Client: The target is the Ecp2 effector protein domain-containing protein from Puccinia graminis f. sp. tritici.

Target sequence: MSVYKFLMISVGLLSYSPLSAAKSCYHALVDVNQCTDAASKIPYSGDDKSMMFTSDKPENVQSGRCSVTVVRETLTDTSAVAPKADIDAAIQTILGCAQHSGMTEVSTKGSSILVTIHAA

Starting minibinder: MAKFIKLLEKLGLEVEINDIWYMYKDGDEARVFELDVRLKDSDRKIELYYIQRKNKKTSVIELKFEDGSEKRFESKEDAADYLKELLENQ

Predicted starting complex, target first:
Amino acid sequence: MSVYKFLMISVGLLSYSPLSAAKSCYHALVDVNQCTDAASKIPYSGDDKSMMFTSDKPENVQSGRCSVTVVRETLTDTSAVAPKADIDAAIQTILGCAQHSGMTEVSTKGSSILVTIHAA
Amino acid sequence: MAKFIKLLEKLGLEVEINDIWYMYKDGDEARVFELDVRLKDSDRKIELYYIQRKNKKTSVIELKFEDGSEKRFESKEDAADYLKELLENQ
Repeated sequence: MSVYKFLMISVGLLSYSPLSAAKSCYHALVDVNQCTDAASKIPYSGDDKSMMFTSDKPENVQSGRCSVTVVRETLTDTSAVAPKADIDAAIQTILGCAQHSGMTEVSTKGSSILVTIHAA
Repeated sequence: MAKFIKLLEKLGLEVEINDIWYMYKDGDEARVFELDVRLKDSDRKIELYYIQRKNKKTSVIELKFEDGSEKRFESKEDAADYLKELLENQ
């Protein structure tokens, strides 16, 4: 009895490890260095220690053949803002796809922010 | 919209966000997501326009097929049902 309990707990802990929930991976190959450079161009508001993504329009930034888009999922929800760290984490999640391109969402107090990496 | 994309992926479709722009649609300011939708195991490509009108609470879905024909749906659920039937009939 107790051996099966320990094994099930261990499997459950492994299930808690994935942070890639809700991502979609694309097939088009992009260069990680170009995508990292593109990400540095995303506009943020605030001072250096508390930068937030607050744009109410799609932000599309590009370096070489890598394009990164950050956009609120809903048109009119101004509470959909996120710290830069959360956008950076979403980008790292997508770069974990086999071709380094895809889409994921960032949770906010409002609706989600969508982050995509795609071939330009 | 992310939930709609996940629904289509669960049906076996491949979906990529291709472009985002603004236009007037049905007399209203609107934002459009262009999605490239591919049927799995097929070269067939469907352009899907997810249209968010500023003063409407529901999204419009328009499909454009390779033969130039178009279909309009006033709900995400109806569009998903149509795409499911296409997959079942291919």

Consultant: All structures and binding outcomes discussed here are computed predictions, not measurements.

Client: What does E14L do, in the binder's first strand?

Consultant: It is predicted to weaken binding relative to the starting design. The binder's Glu14 both rests against the target's His27 and hydrogen-bonds to it. Leucine still touches the histidine but has no polar group to offer, so the missing hydrogen bond is the likely cost.

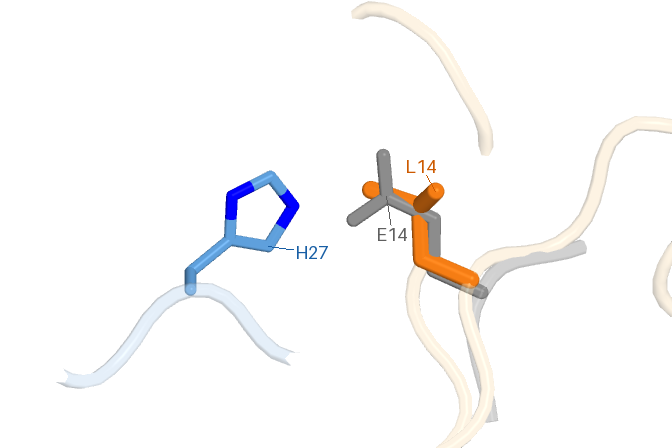
E14L beside the target's His27, with the old side chain in gray, the new one in orange and target residues in blue. Dashes in these pictures mark polar contacts in a single prediction; a bond that most other predictions lack is treated as absent in the text.

Client: And E16D, further along that strand?

Consultant: This mutant underperforms the starting design in silico. Like the glutamate it replaces, Asp16 lies against the target's Tyr26, and it adds hydrogen bonds to the target backbone at His27 and Ala28. However, the binder's Glu14 loses its bond to His27, and its Arg31 loses one to the target's Thr74 backbone. The new bonds may not repay those they displace.

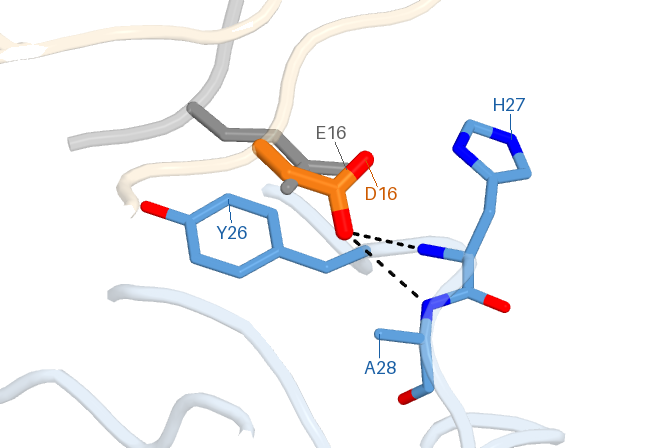
E16D with the target's Tyr26, His27 and Ala28.

Client: What about A2K, in the first helix?

Consultant: Predicted affinity falls sharply. The binder's Ala2 makes a backbone hydrogen bond to the target's Glu73, whereas the lysine mutant cannot be placed reliably on the target. That leaves no trustworthy new contacts to explain the result.

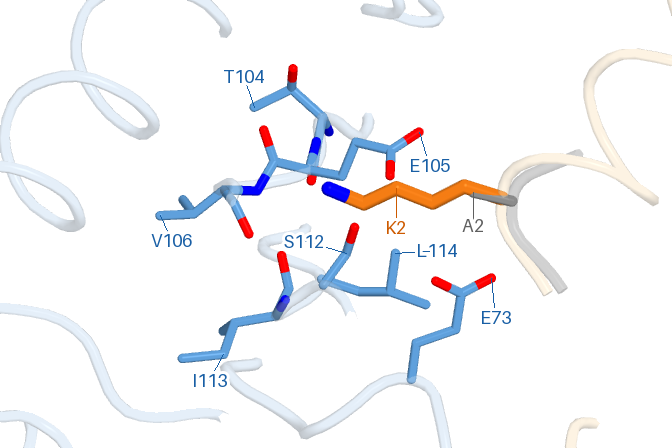
A2K laid onto the earlier design's pose, near the target's Glu73, Glu105 and Leu114.

Client: How does A2L fare at the same position?

Consultant: A2L is predicted to strengthen binding greatly, and it becomes the running best. Where alanine offered only its backbone bond to Glu73, Leu2 nestles among the target's Ala22, Lys23, Met103 and Glu105, with its backbone bonded to Glu105. The binder's Met1 also gains a backbone bond to Glu105 and contact with the target's Leu114, though a few contacts elsewhere are lost. Leucine probably suits the nonpolar surface formed by alanine, methionine and the carbon stems of the charged residues.

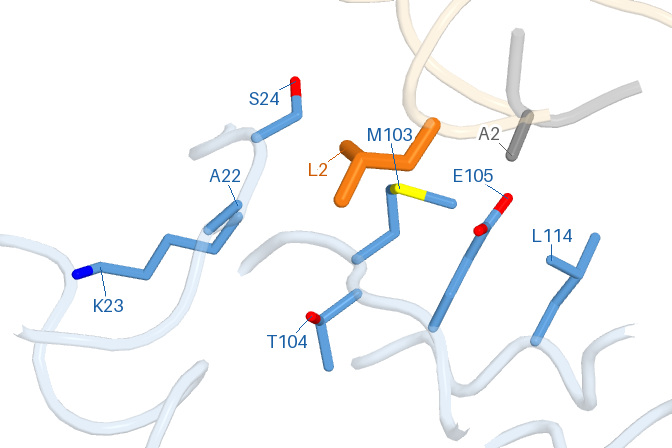
A2L among target residues including Ala22, Lys23, Met103 and Glu105.

Client: With Leu2 carried forward, what does M1L do?

Consultant: It is expected to reduce affinity. Leu1 retains the backbone bonds to the target's Glu73 and Glu105 and still meets its Leu114, but no longer lies against Glu73 as methionine does. An unbranched, flexible side chain may follow this surface better.

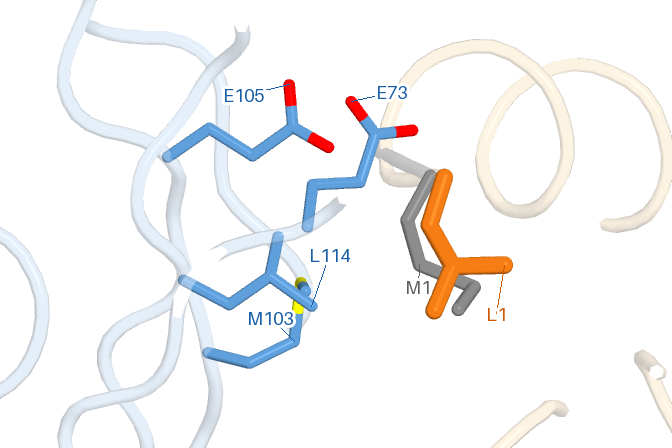
M1L with the target's Glu73, Met103, Glu105 and Leu114.

Client: What happens with E9A, in the first helix?

Consultant: The substitution is predicted to be very harmful. The binder's Glu9 hydrogen-bonds to the target's Ser24, while alanine makes no lasting contact. The binder's Met1 also loses its hold on the target's Glu105 and Leu114, which suggests that the serine bond helps position the whole start of the chain.

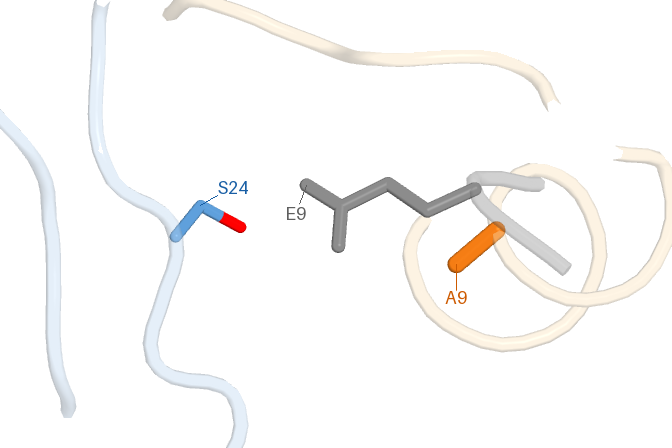
E9A beside the target's Ser24.

Client: And E16D, now in the presence of Leu2?

Consultant: Predicted affinity falls below that of the running best. Asp16 again keeps the contact with the target's Tyr26 and adds bonds to its His27 and Ala28 backbone. This time the binder's Met1 and Leu2 lose their backbone bonds to the target's Glu105. In both backgrounds, accommodating the shorter side chain seems to disturb interactions elsewhere.

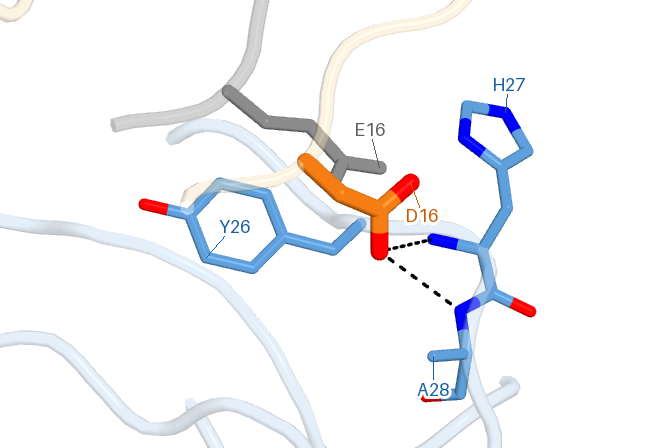
E16D near the target's Tyr26, His27 and Ala28.

Client: What does an aromatic ring do, as in M1F?

Consultant: M1F underperforms by a wide margin in silico. Phe1 still touches the target's Glu73 and Leu114 but lacks methionine's backbone bond to Glu105. The binder's Leu2 loses its own bond to Glu105 and leaves the target's Ala22 and Lys23. The rigid ring may be pulling its neighbor out of position.

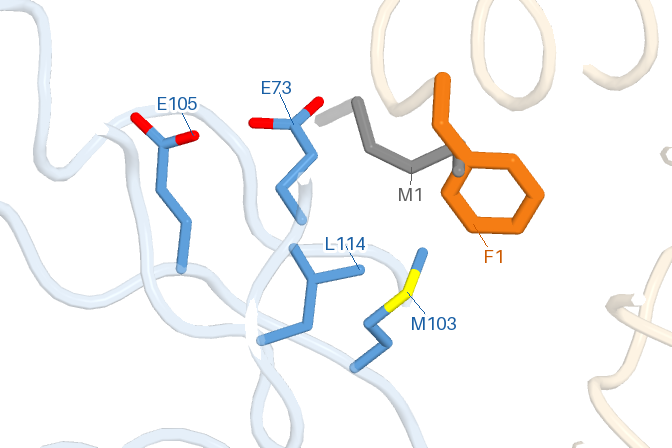
M1F with the target's Glu73, Met103, Glu105 and Leu114.

Client: How about E16M?

Consultant: It is predicted to be harmless, with no clear gain, so the running best keeps Glu16. Methionine leans on the target's Tyr26 as glutamate does, and the other contacts are unchanged. Taken with the aspartate mutants, this suggests that side-chain length matters more here than negative charge.

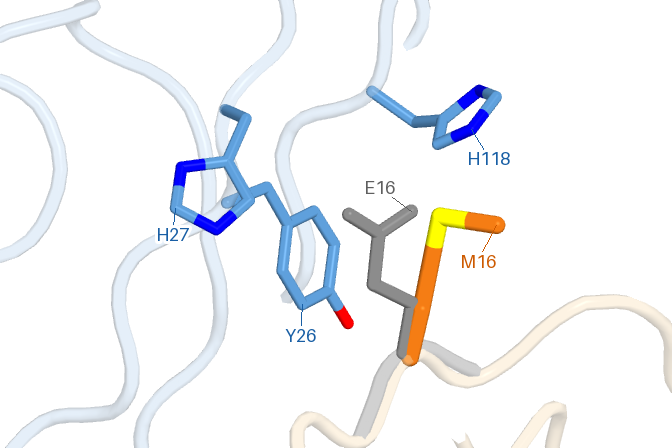
E16M with the target's Tyr26, His27 and His118.

Client: What comes of E9L?

Consultant: It is expected to reduce affinity substantially. Leucine reaches the target's Ser24 but cannot hydrogen-bond to it as glutamate does, and the binder's Met1 again parts from the target's Glu105 and Leu114. Since both alanine and leucine fare poorly, the serine hydroxyl appears to need a polar partner.

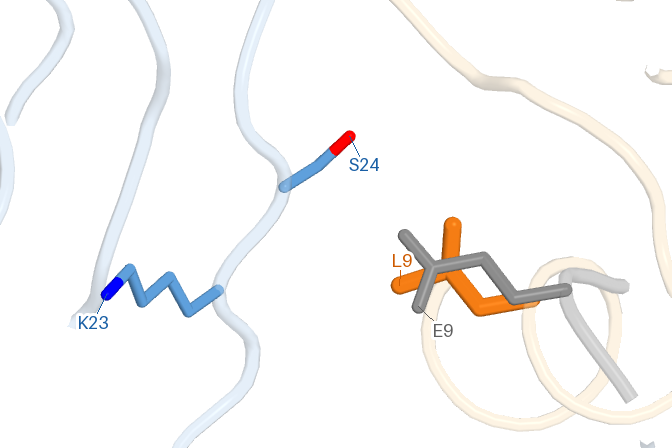
E9L near the target's Lys23 and Ser24, with the old binder laid onto the new pose.

Client: And L2M?

Consultant: This mutant is predicted to weaken binding. Met2 covers the same target residues as leucine and adds Ser24, but the backbone bond to Glu105 disappears. The binder's Met1 also loses its bond to that glutamate and its contact with the target's Leu114. Touching more surface apparently does not make up for a less well seated backbone.

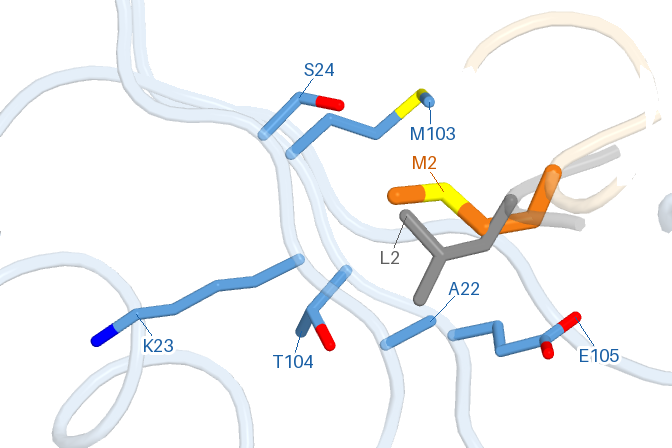
L2M among target residues including Ala22, Lys23, Ser24, Met103 and Glu105.

Client: In the second strand, what does F33G do?

Consultant: Predicted affinity falls steeply. The binder's Phe33 sits against the target's Val71 and Leu114, and glycine, with no side chain, holds no stable contact there. The binder shifts on the target, and its Met1 also comes away from Leu114. The ring probably anchors the pose on this hydrophobic patch.

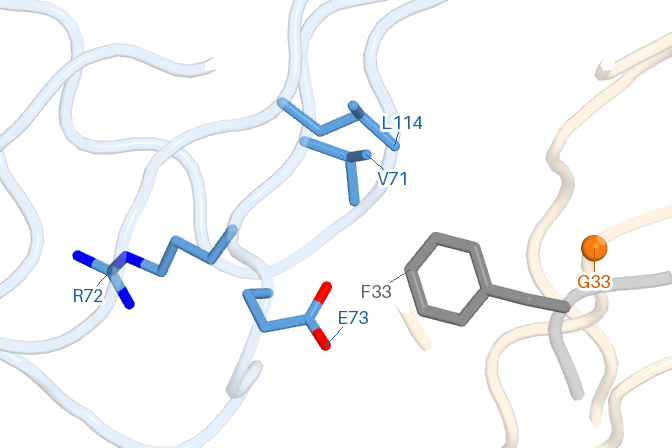
F33G with the target's Val71, Arg72, Glu73 and Leu114.

Client: What if leucine becomes its isomer, in L2I?

Consultant: L2I underperforms the running best in silico. Ile2 leaves the target's Ala22, Lys23 and Met103 to lie against its Glu73, Glu105 and Leu114, and the backbone bond moves from Glu105 to Glu73. The binder's Met1 loses contacts in that same area. Isoleucine branches closer to the backbone, so shape seems to matter as well as hydrophobicity.

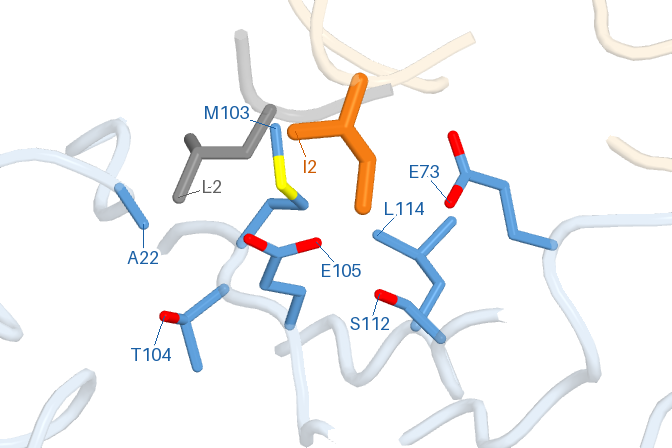
L2I among target residues including Ala22, Glu73, Met103, Glu105 and Leu114.

Client: How does F33L compare?

Consultant: It is predicted to weaken binding severely. Although hydrophobic, leucine does not maintain phenylalanine's contacts with the target's Val71 and Leu114. The binder changes position, and its Leu2 slips off the target's Ala22 and Lys23. As with glycine, the likely problem is losing the ring's reach and broad face.

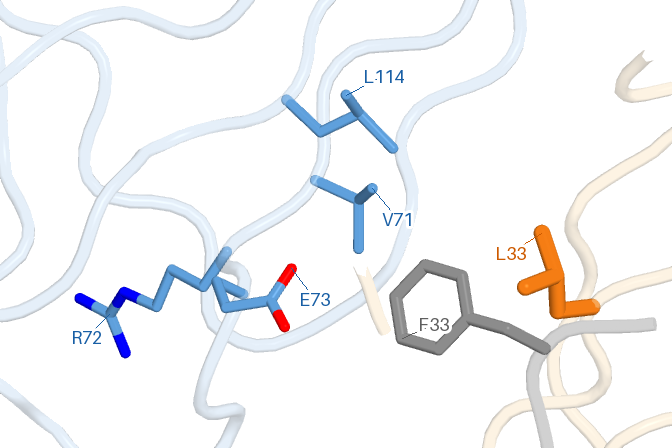
F33L with the target's Val71, Arg72, Glu73 and Leu114.

Client: What about V15F, in the first strand?

Consultant: That substitution is predicted to be strongly harmful. The binder's Val15 only grazes the target's Ser24 and Tyr26. Phenylalanine makes fuller contact with Ser24, but the binder's Leu2 loses the target's Lys23 and Met103, and its Met1 loses the bond to Glu105. There may be too little room for a ring without displacing the helix.

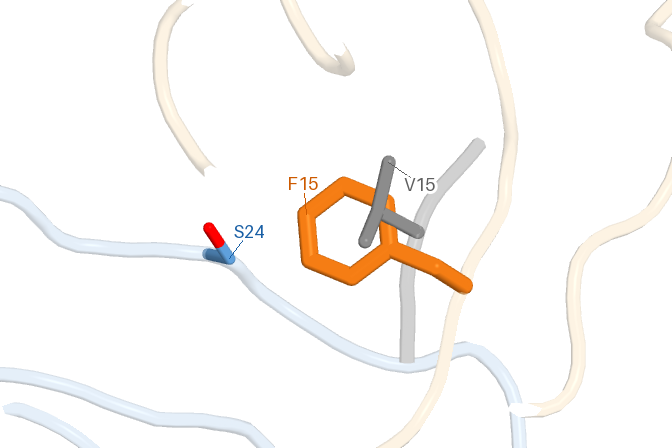
V15F beside the target's Ser24.

Client: And Q52M, in the third strand?

Consultant: Predicted affinity rises, making this mutant the running best. Gln52 hydrogen-bonds to the backbone of the target's Glu73, whereas methionine lies against that residue. The binder's Arg31 rearranges, giving up its own bond to the Glu73 backbone while gaining one to the target's Asp56 backbone and contacts with its Pro58 and Val71. The binder's Tyr22 leaves Pro58. The benefit could come from the methionine's fit, the repositioned arginine or both.

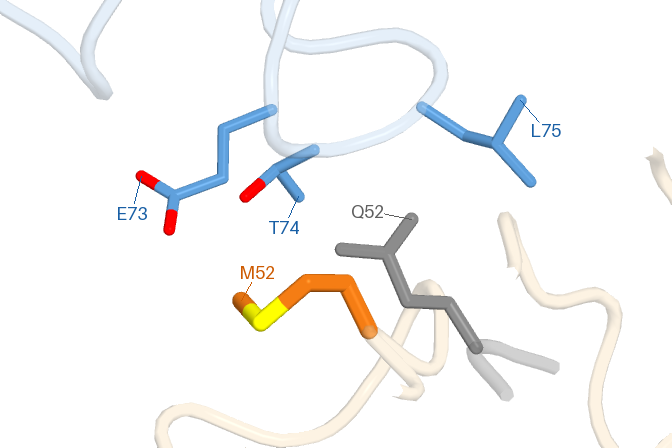
Q52M with the target's Glu73, Thr74 and Leu75.

Client: Which design is best overall?

Consultant: A2L/Q52M, which far outperforms the starting design in silico and has a confidently predicted interface.

Final sequence: MLKFIKLLEKLGLEVEINDIWYMYKDGDEARVFELDVRLKDSDRKIELYYIMRKNKKTSVIELKFEDGSEKRFESKEDAADYLKELLENQ

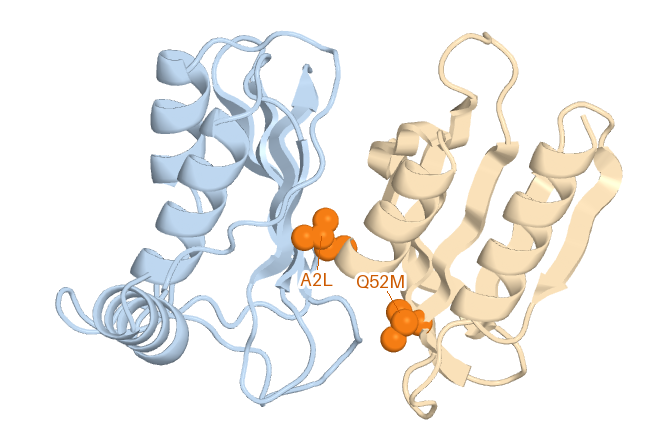
The whole final complex, with the target in pale blue, the binder in pale orange and the A2L/Q52M side chains as orange spheres.

Client: So what does this target want from a binder?

Consultant: The predictions favor closely fitted nonpolar side chains supported by particular hydrogen bonds. Binder position 2 does best with leucine, against the target's Ala22, Lys23 and Glu105. Position 33 favors phenylalanine over the target's Val71 and Leu114. Methionine is preferred at position 1, beside Leu114, and at position 52, along the target's Glu73. Glutamates at binder positions 9 and 14 supply hydrogen bonds to the target's Ser24 and His27, while position 16 accepts either glutamate or methionine against the target's Tyr26.

The predictions argue most strongly against shrinking the binder's Phe33, making its Glu9 nonpolar, putting lysine at position 2, or placing phenylalanine at position 1 or 15. They also disfavor leucine at 1 or 14, methionine or isoleucine at 2, and aspartate at 16. Many of these mutants gain a local contact while unseating the binder's first residues, so the favored designs keep the backbone of Met1 and Leu2 bonded to the target's Glu105.